# Fitting a nanobody to an acyl carrier-related protein from Dorea longicatena

The surface this nanobody covers is mostly helical, with loops along its edge and a mix of aliphatic, aromatic and charged side chains. It belongs to the peptide maturation system acyl carrier-related protein of Dorea longicatena. All structures and binding outcomes here come from a structure prediction model, and none has been measured in an assay.

Target sequence: MNEEEKLKQIIIKVGGDYEYIRAHPKEKLLGRKIGLWARDLLIIYFEIKKELNINIPENMIINGEFDTYEGIEKIVMDN

Starting nanobody: QVQLVESGGGLVQAGDSLRLSCAASGRLPNVYFMGWFRQALGKEREFVAVIDNSDGGTYYTDSVKGRFTISRDNAKNTVYLQMNSLKPEDTAVYYCARIRLFFGAVSDSGGIMFYWGQGTQVTVSS

The two are predicted to dock like this:
């Protein structure tokens, strides 16, 4: 399973609407339109590190690079 | 400010049980999680279990599901990791973490910050 398919399954696992989220890559994941919860972002973070074997520095998350699909996809694709 | 003190580590045999404790002092005003991570010699720190402090919801890495249980005692501000059916592969330094989430919903960046304890060694002999 390639990295994009794994990311899709991770988003589905937390109850995200993957097709909508992918189509709106700059939309805030915690915003009202997508509606993920803080716990969902935490689970996505852990699943990416585990399933994709990617080391994600904490400062990237603190700096807001994990709050949109575009940000998450960049982290996944750049590793 | 938050201080985390782990205890309960030790040397045990495969198949044994062990309970780790993590006493937290102080409180964060935001939504937060408590969790356990572990680091085996020569490996990167890996996620083990997390508990949502607001509703008690839990999440586990696959390799420990059914064997480990995270729980909390809010009166003592303490989180526990009950480790059953221990395997040599569980040998690691176990770290407690307090995880702060920054709500940047519609106006600000969101984020995840970790506050780590000093760790407690768990060694499982075959």
């Amino acid at each position: 399973m390639n990295e994009e398919e794994k990311l899709k399954q991770i988003i589905i696992k937390v109850g995200g609407d993957y097709e909508y989220i992918r189509a709106h890559p700059k939309e805030k994941l915690l915003g009202r339109k997508i509606g993920l919860w803080a716990r969902d972002l935490l689970i996505i973070y852990f699943e990416i590190k585990k399933e994709l074997n990617i080391n994600i520095p904490e400062n990237m998350i603190i700096n807001g690079e994990f709050d949109t699909y575009e940000g998450i996809e960049k982290i996944v694709m750049d590793n | 400010q938050v201080q985390l003190v782990e205890s309960g580590g030790g040397l045990v045999q495969a198949g044994d049980s062990l309970r780790l404790s993590c006493a937290a002092s102080g409180r964060l005003p935001n939504v937060y999680f408590m969790g356990w991570f572990r680091q085996a010699l020569g490996k990167e720190r890996e996620f083990v279990a997390v508990i949502d402090n607001s509703d008690g919801g839990t999440y586990y890495t696959d390799s420990v599901k059914g064997r480990f249980t995270i729980s909390r005692d809010n009166a003592k501000n303490t989180v526990y990791l009950q480790m059953n059916s221990l395997k040599p592969e569980d040998t690691a330094v176990y770290y407690c973490a307090r995880i702060r989430l920054f709500f940047g919903a519609v106006s600000d960046s969101g984020g995840i910050m970790f506050y780590w304890g000093q760790g407690t060694q768990v060694t499982v002999s075959s």

Numbering runs sequentially along each chain, without an antibody scheme. Each candidate is made from, and compared with, the best design so far, called the parent. Replacements are always in the binder. The first parent is the starting nanobody, which the model cannot place reliably on the target.

## Candidate 1

F33->Q + G104->D + M113->F + F114->N ranks worse than the parent and is dropped. Aromatic rings in CDR1 and CDR3 become polar amides, while CDR3 gains an acid and a ring elsewhere. Neither design has a dependable pose, so contacts cannot explain the result.

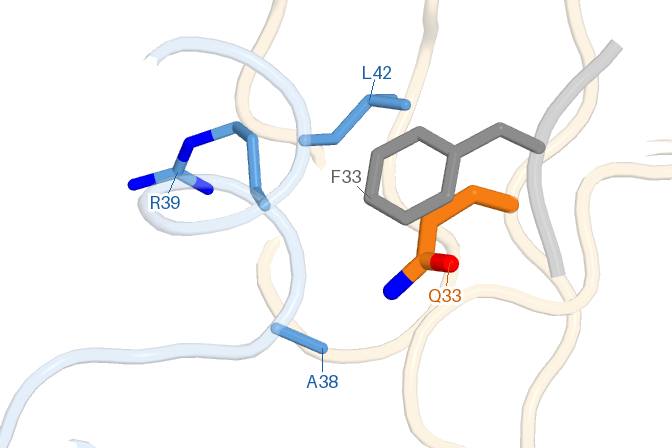
F33->Q near target A38, R39 and L42, with the old side chain in gray, the new one in orange and target residues in blue. Dashes in these pictures mark polar contacts in a single prediction; only those that persist from model to model count as bonds in the text.

## Candidate 2

With I99->A + I112->N + F114->D, predicted binding is weaker. Every replacement takes hydrophobic surface out of CDR3. That may leave less to bury against the target, though the placement is too uncertain to say where.

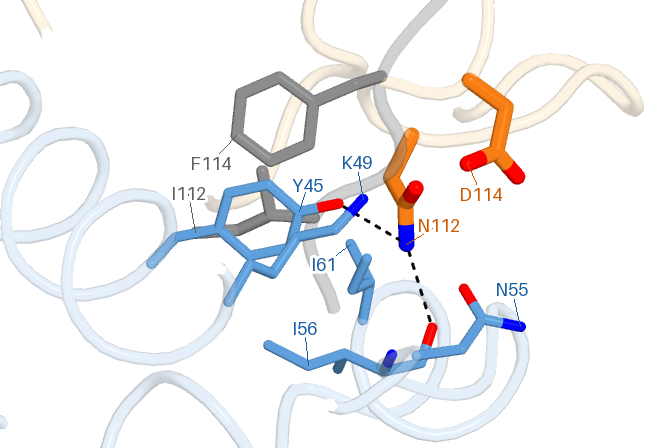
I112->N + F114->D near target Y45, K49 and I61, with the old binder laid onto the new pose.

## Candidate 3

F103->M + G104->D + I112->F ranks about the same, so the parent stays. CDR3 positions 103 and 112 change shape but remain hydrophobic, and position 104 gains a charge. The binding mode is still unresolved.

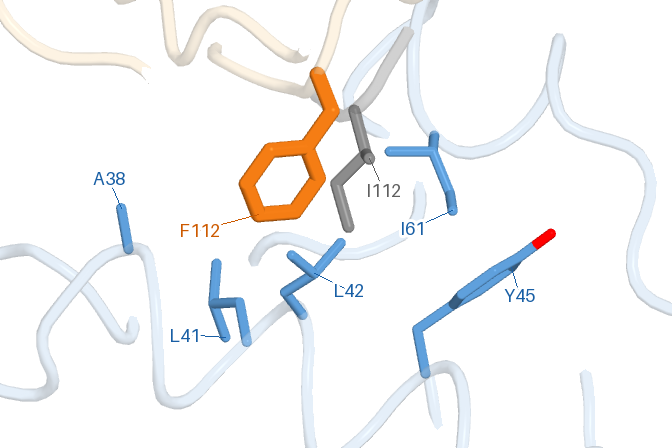
I112->F with target L41, L42, Y45 and I61.

## Candidate 4

Y32->Q + M34->F + L101->M comes out roughly level in the prediction and is not kept. CDR1 loses one ring and gains another, and a branched CDR3 side chain becomes more flexible, without a clear pose emerging.

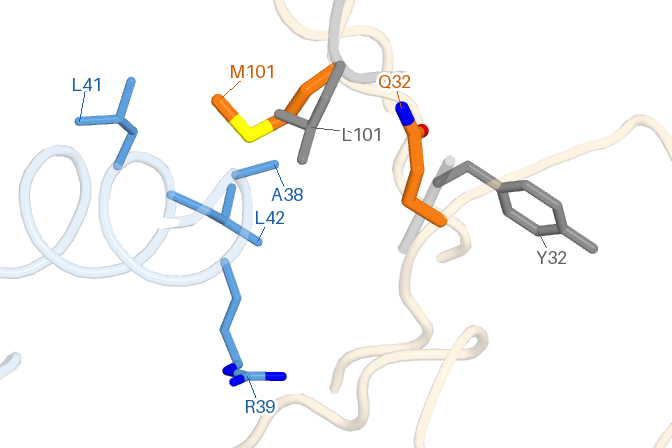
L101->M + Y32->Q with target A38, R39, L41 and L42.

## Candidate 5

I99->P + F103->Y + S109->L is expected to hurt binding, and the starting nanobody remains the parent. Proline restricts the backbone and might distort the base of CDR3, but there are no trustworthy contacts to test that idea against.

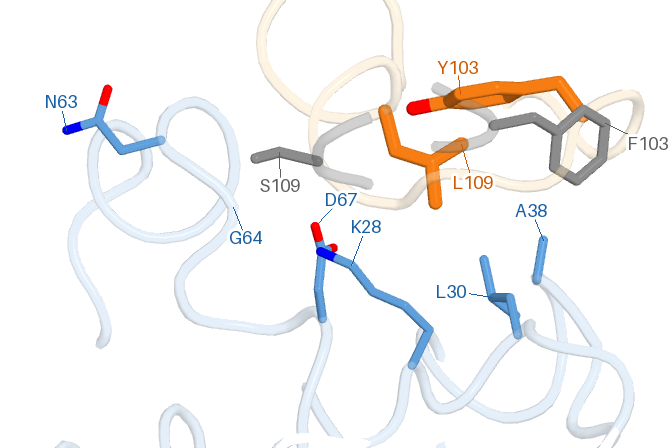
F103->Y + S109->L with target K28, L30, N63 and D67.

## Candidate 6

V50->F + S107->T + S109->H ranks better and becomes the parent. The nanobody now has a well-defined place on the target. Its F50, in CDR2, rests against target R39, L42, I43 and F46, which lie along one face of a helix. In CDR3, H109 only grazes target N63, and T107 makes no consistent contact.

Phenylalanine reaches farther than valine and offers a broad nonpolar face to this largely hydrophobic patch. That makes F50 the likeliest contributor, although the replacements are not tested separately.

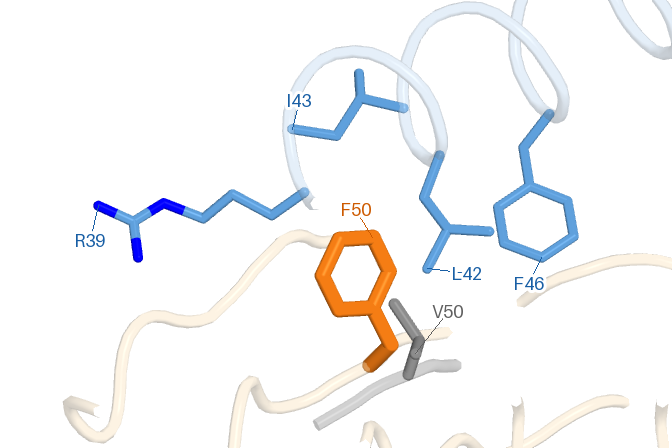
V50->F with target R39, L42, I43 and F46.

## Candidate 7

D52->Y + D55->E + I99->V + F102->N comes out behind in the prediction, and the pose becomes uncertain again. In the parent, CDR2 residues D52 and D55 both form salt bridges with target R39, I99 lies against target L42, and F102 has no regular partner. Tyrosine removes a charge beside the arginine and valine shortens a hydrophobic contact, either of which could contribute.

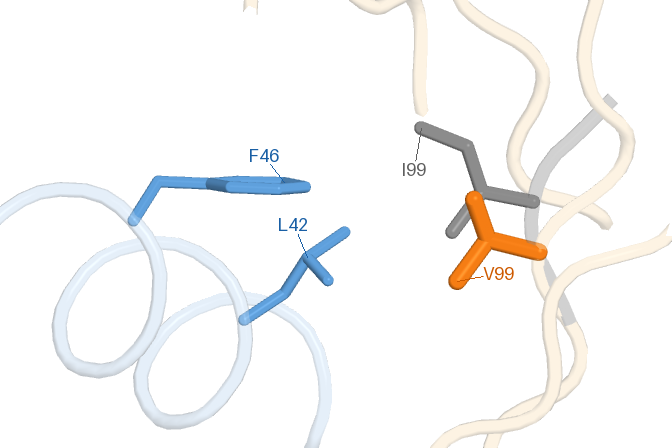
I99->V with target L42 and F46.

## Candidate 8

N30->G + L101->V + G110->V is predicted to bind far more tightly, and all three replacements carry forward. In CDR3, G110 only brushes target I62 and N63, whereas V110 settles against target L30 and L41 and makes a backbone hydrogen bond to target D67. Its neighbour H109 now also contacts D67 and hydrogen bonds to it.

The shorter V101 keeps target A38 but lets go of L42, and binder position 30 stays out of the interface. A reasonable inference is that valine at 110 supplies a hydrophobic anchor and steadies the loop for hydrogen bonding, though the other replacements may share the credit.

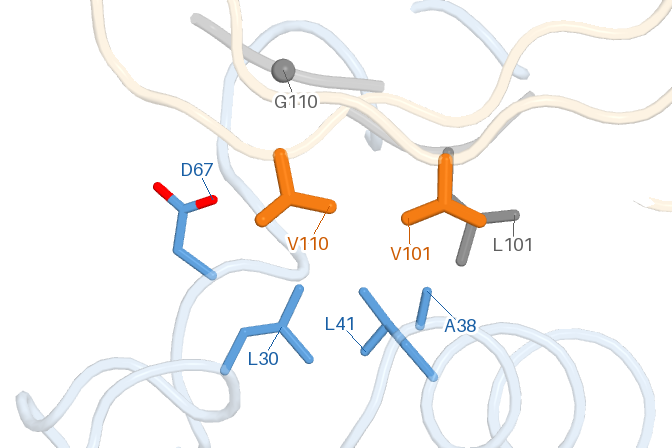
G110->V + L101->V with target L30, A38, L41 and D67, the old binder laid onto the new pose.

## Candidate 9

I99->H + V101->I + D108->G ranks far worse, with no reliable placement. In the parent's CDR3, I99 meets target L42, V101 meets target A38, and D108 has a backbone hydrogen bond to target K28. Histidine brings polarity to a nonpolar contact and isoleucine adds bulk. Glycine can still make backbone bonds, but its flexibility may loosen the loop that presents them.

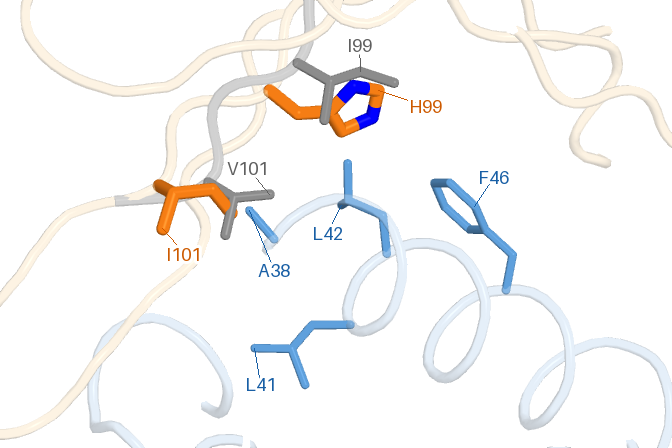
I99->H + V101->I with target A38, L41, L42 and F46.

## Candidate 10

For F33->K + Y59->G + F103->I + I112->A, predicted binding is much weaker, and the model no longer settles on a pose. The parent's F33 covers target A38, R39 and L42. Its Y59 hydrogen bonds to target K13 and E47 while lying against K13 and I43. In CDR3, F103 touches target L30, and I112 sits among target L42, Y45 and I61.

Lysine would put a positive charge near the target's arginine, and glycine and alanine strip away contacting side chains, so the damage probably has several sources.

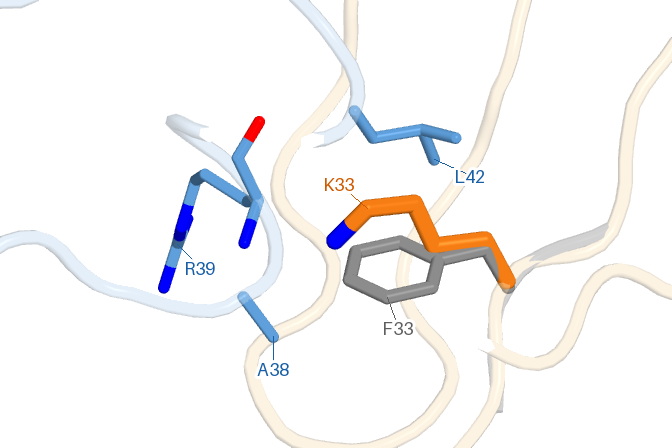
F33->K with target A38, R39 and L42, the variant laid onto the parent's pose.

## Candidate 11

M34->S + F50->V + H109->S + V110->G falls far behind in the prediction and loses its defined pose. Positions 50, 109 and 110 revert to their starting residues. That removes the ring over target L42, I43 and F46, the histidine against target N63, G64 and D67, and the valine on target L30 and L41. The result fits the earlier gains, although binder M34, which has no steady target contact, usually supports the nanobody core and could matter too.

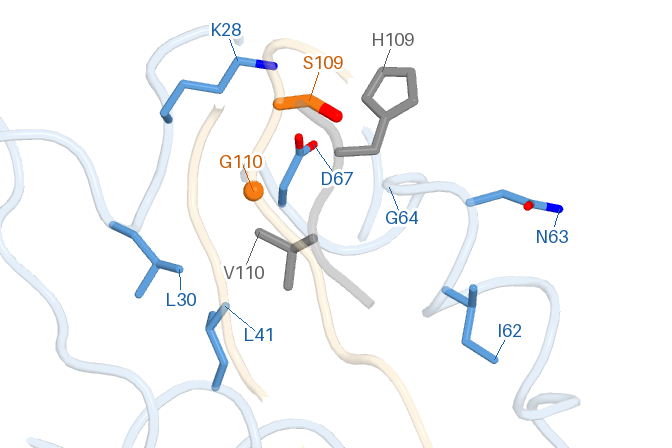
V110->G + H109->S with target L30, L41, N63 and D67.

## Candidate 12

G57->D + H109->L + G111->N + F114->A is expected to hurt badly, and its placement is unreliable. Leucine has no polar group to take over the hydrogen bond from H109 to target D67, and alanine cannot cover target Y45 and F46 as F114 does. The parent's G57 just skims target R39, as G111 does target I61 and I62, so the glycines may matter more for loop shape than for contact.

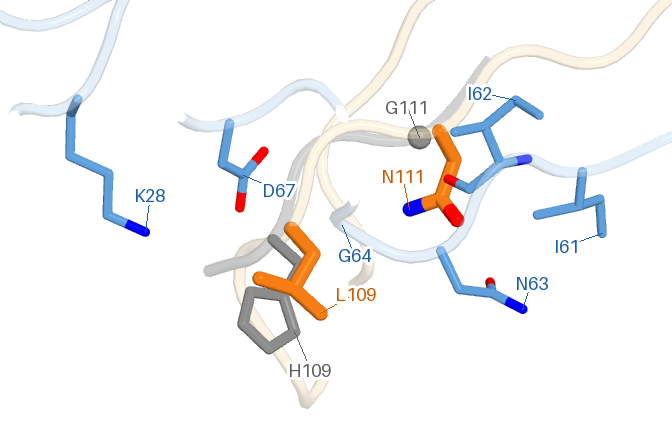
H109->L + G111->N with target I61, I62, N63 and D67.

## Candidate 13

G57->I + I99->S + D108->G + I112->W is predicted to bind far more weakly, with no clear pose. Serine gives up the hydrophobic side chain that meets target L42, while tryptophan may fit poorly where I112 lies between target L42, Y45 and I61. Added bulk near target R39 and a more flexible backbone near target K28 complicate the reading.

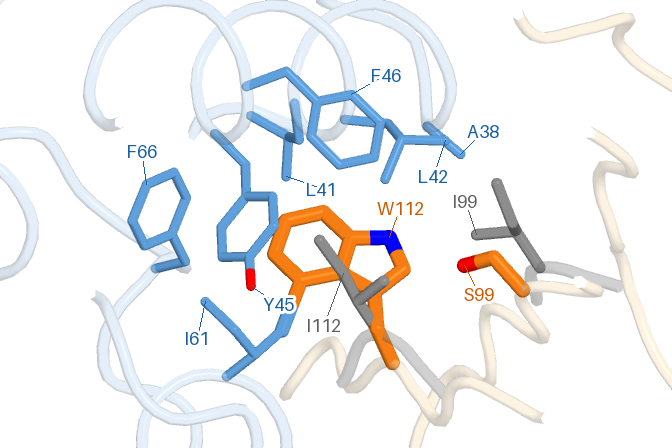
I112->W + I99->S with target L42, Y45, F46 and I61.

## Candidate 14

D52->L + Y59->F + F114->D ranks far below the parent and cannot be placed with confidence. Leucine cannot form the salt bridge to target R39, and phenylalanine lacks the hydroxyl suited to bonding with target K13 and E47. Aspartate puts a charge where a ring lies against target Y45 and F46. Each looks like a chemical mismatch, but their shares of the loss are unknown.

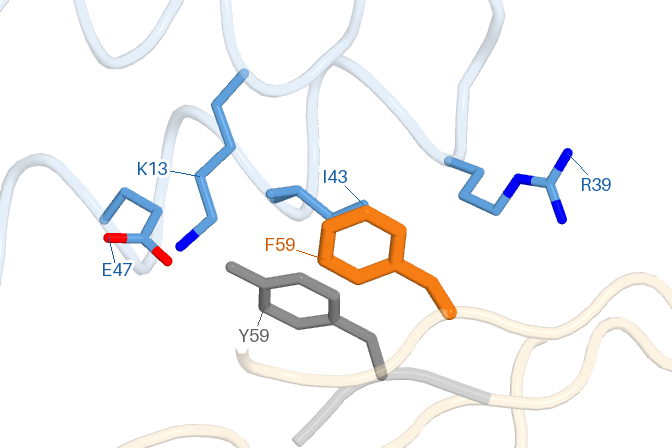
Y59->F with target K13, I43 and E47.

## Candidate 15

With F33->Y + F50->Y + V110->P, predicted binding is far weaker and the pose is unresolved. Both parent phenylalanines touch target L42 and its neighbours, where an added hydroxyl might be crowded or buried without a partner. Proline removes the backbone NH at 110 and constrains the loop, which could disrupt the hydrogen bond to target D67. The tyrosines therefore cannot be judged on their own.

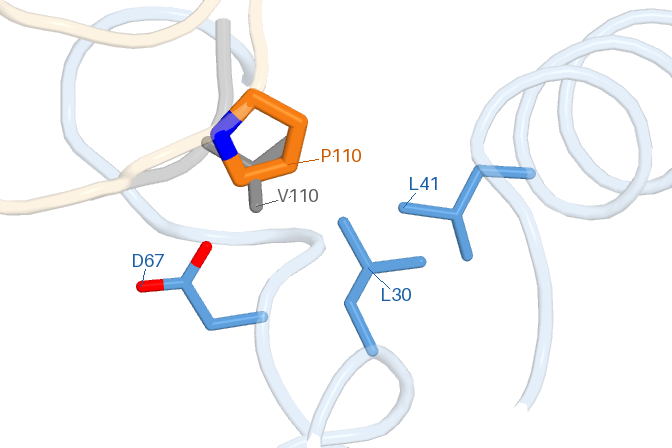
V110->P with target L30, L41 and D67.

## Candidate 16

Y32->Q + D52->E + G104->E + A105->G comes out ahead in the prediction and is the new parent. E52 keeps the salt bridge to target R39 and now also lies against that residue. Elsewhere, binder V110 gains contact with target F66.

Glutamate carries aspartate's charge on a longer arm, which plausibly suits the arginine better. Binder positions 32, 104 and 105 have no persistent target contact before or after, though they could act through loop shape.

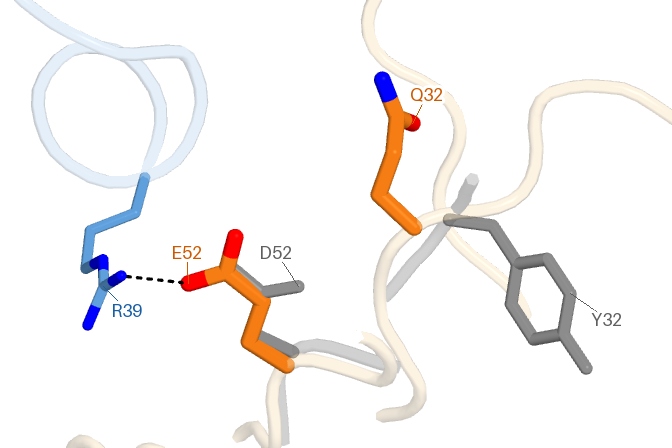
D52->E + Y32->Q with target R39.

## Candidate 17

F50->N + Y59->R + F114->S ranks much worse, leaving no dependable pose. Small polar residues replace F50, which covers target L42, I43 and F46, and F114, which covers target Y45, F46 and E58. Arginine at 59 could pair with target E47 but would also approach the positive K13. Lost aromatic coverage is a likely cause.

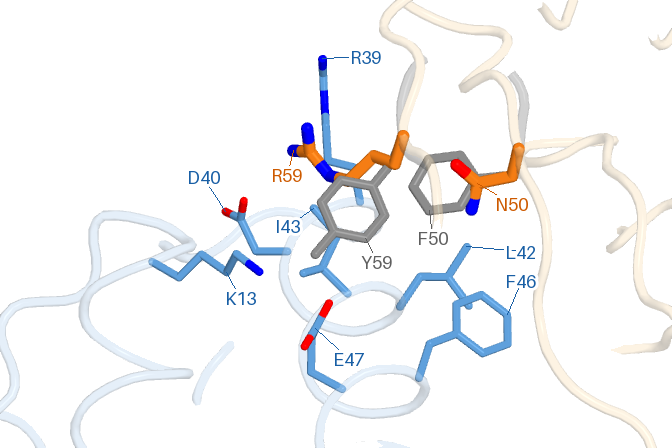
Y59->R + F50->N with target K13, I43, F46 and E47, the variant laid onto the parent's pose.

## Candidate 18

F33->R + E52->Y + F103->M + F114->Y lands far behind in the prediction, with an uncertain binding mode. Target R39 loses an acidic partner and would face another arginine, a plausible electrostatic penalty. The changes at 103, beside target L30, and at 114, beside target Y45, F46 and E58, are chemically milder, but their effects cannot be separated out.

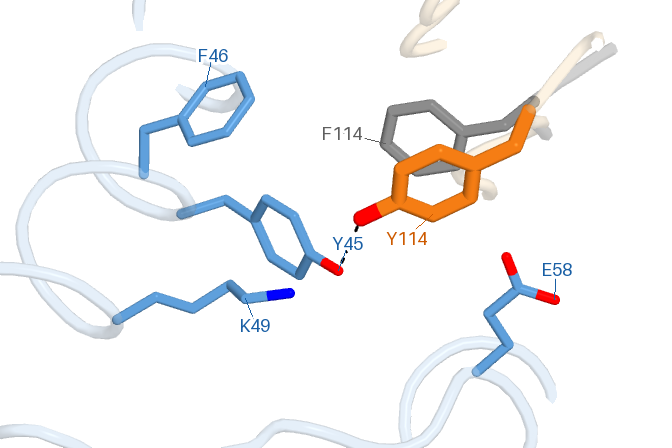
F114->Y with target Y45, F46, K49 and E58.

## Candidate 19

I112->W + M113->F + F114->R is predicted to bind much more weakly, so the parent stays. This time the pose remains readable. W112 touches the same target residues as isoleucine (L42, Y45 and I61), and position 113 still only grazes target E58. R114 makes a salt bridge with E58 but gives up target Y45 and F46.

Along the loop, binder F103 gains target A38, while H109 loses target N63 and D67, including the hydrogen bond. The new salt bridge apparently does not repay the lost aromatic contacts and the disturbance to CDR3.

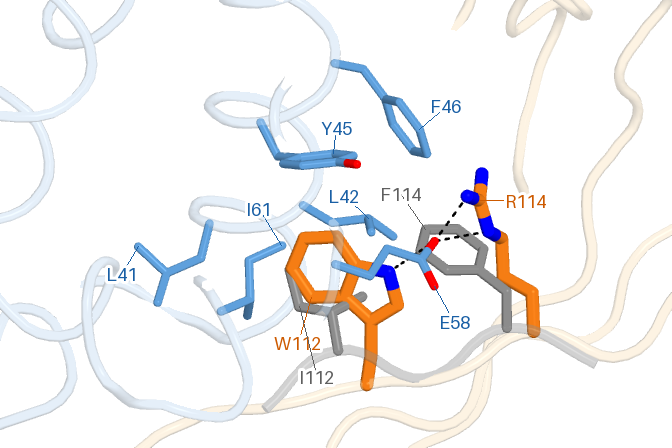
I112->W + F114->R with target L42, Y45, F46, E58 and I61.

## The resulting design

The best design is candidate 16, which also inherits the replacements of candidates 6 and 8. It ranks far better than the start, and its predicted interface is moderately confident.

Final sequence: QVQLVESGGGLVQAGDSLRLSCAASGRLPGVQFMGWFRQALGKEREFVAFIENSDGGTYYTDSVKGRFTISRDNAKNTVYLQMNSLKPEDTAVYYCARIRVFFEGVTDHVGIMFYWGQGTQVTVSS

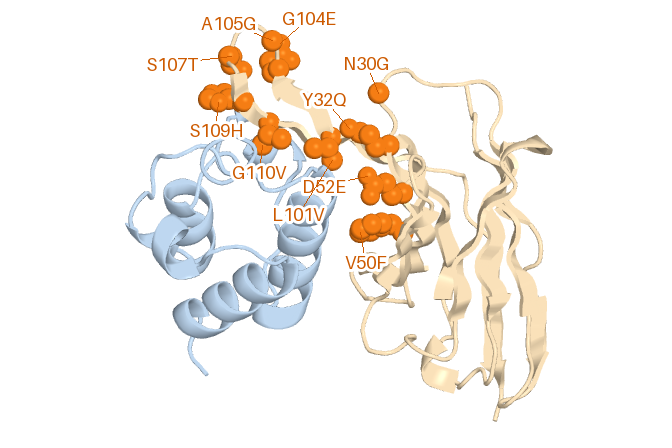
The whole final complex, with the target in pale blue, the binder in pale orange and side chains that differ from the start as orange spheres.

## What this target wants from a binder

The predictions favor hydrophobic coverage of the target helix spanning A38 to F46. Binder F33, F50 and F114 supply aromatic rings, joined by framework F37 and F47 against target F46. Aliphatic I99, V101 and I112 gather around target L42, while F103 reaches target L30.

Around that patch, they favor matched polar partners: acids at binder 52 and 55 for target R39, and tyrosine at 59 for target K13 and E47. Framework D62 pairs with target K50, although it also sits near the like-charged E51. Against the target's loops, the preferred CDR3 has H109 hydrogen bonding to target D67, a compact V110 on target L41 and F66, and backbone hydrogen bonds from binder 108 and 110 to target K28 and D67, respectively.

The predictions disfavor sets that put positive charge near target R39 or remove its acidic partner at 52, shrink or charge the rings at 50 and 114, make 99 polar, or introduce glycine at 108, proline at 110 or tryptophan at 112. Because every candidate changes several residues at once, these preferences are inferred from combinations and remain untested one position at a time.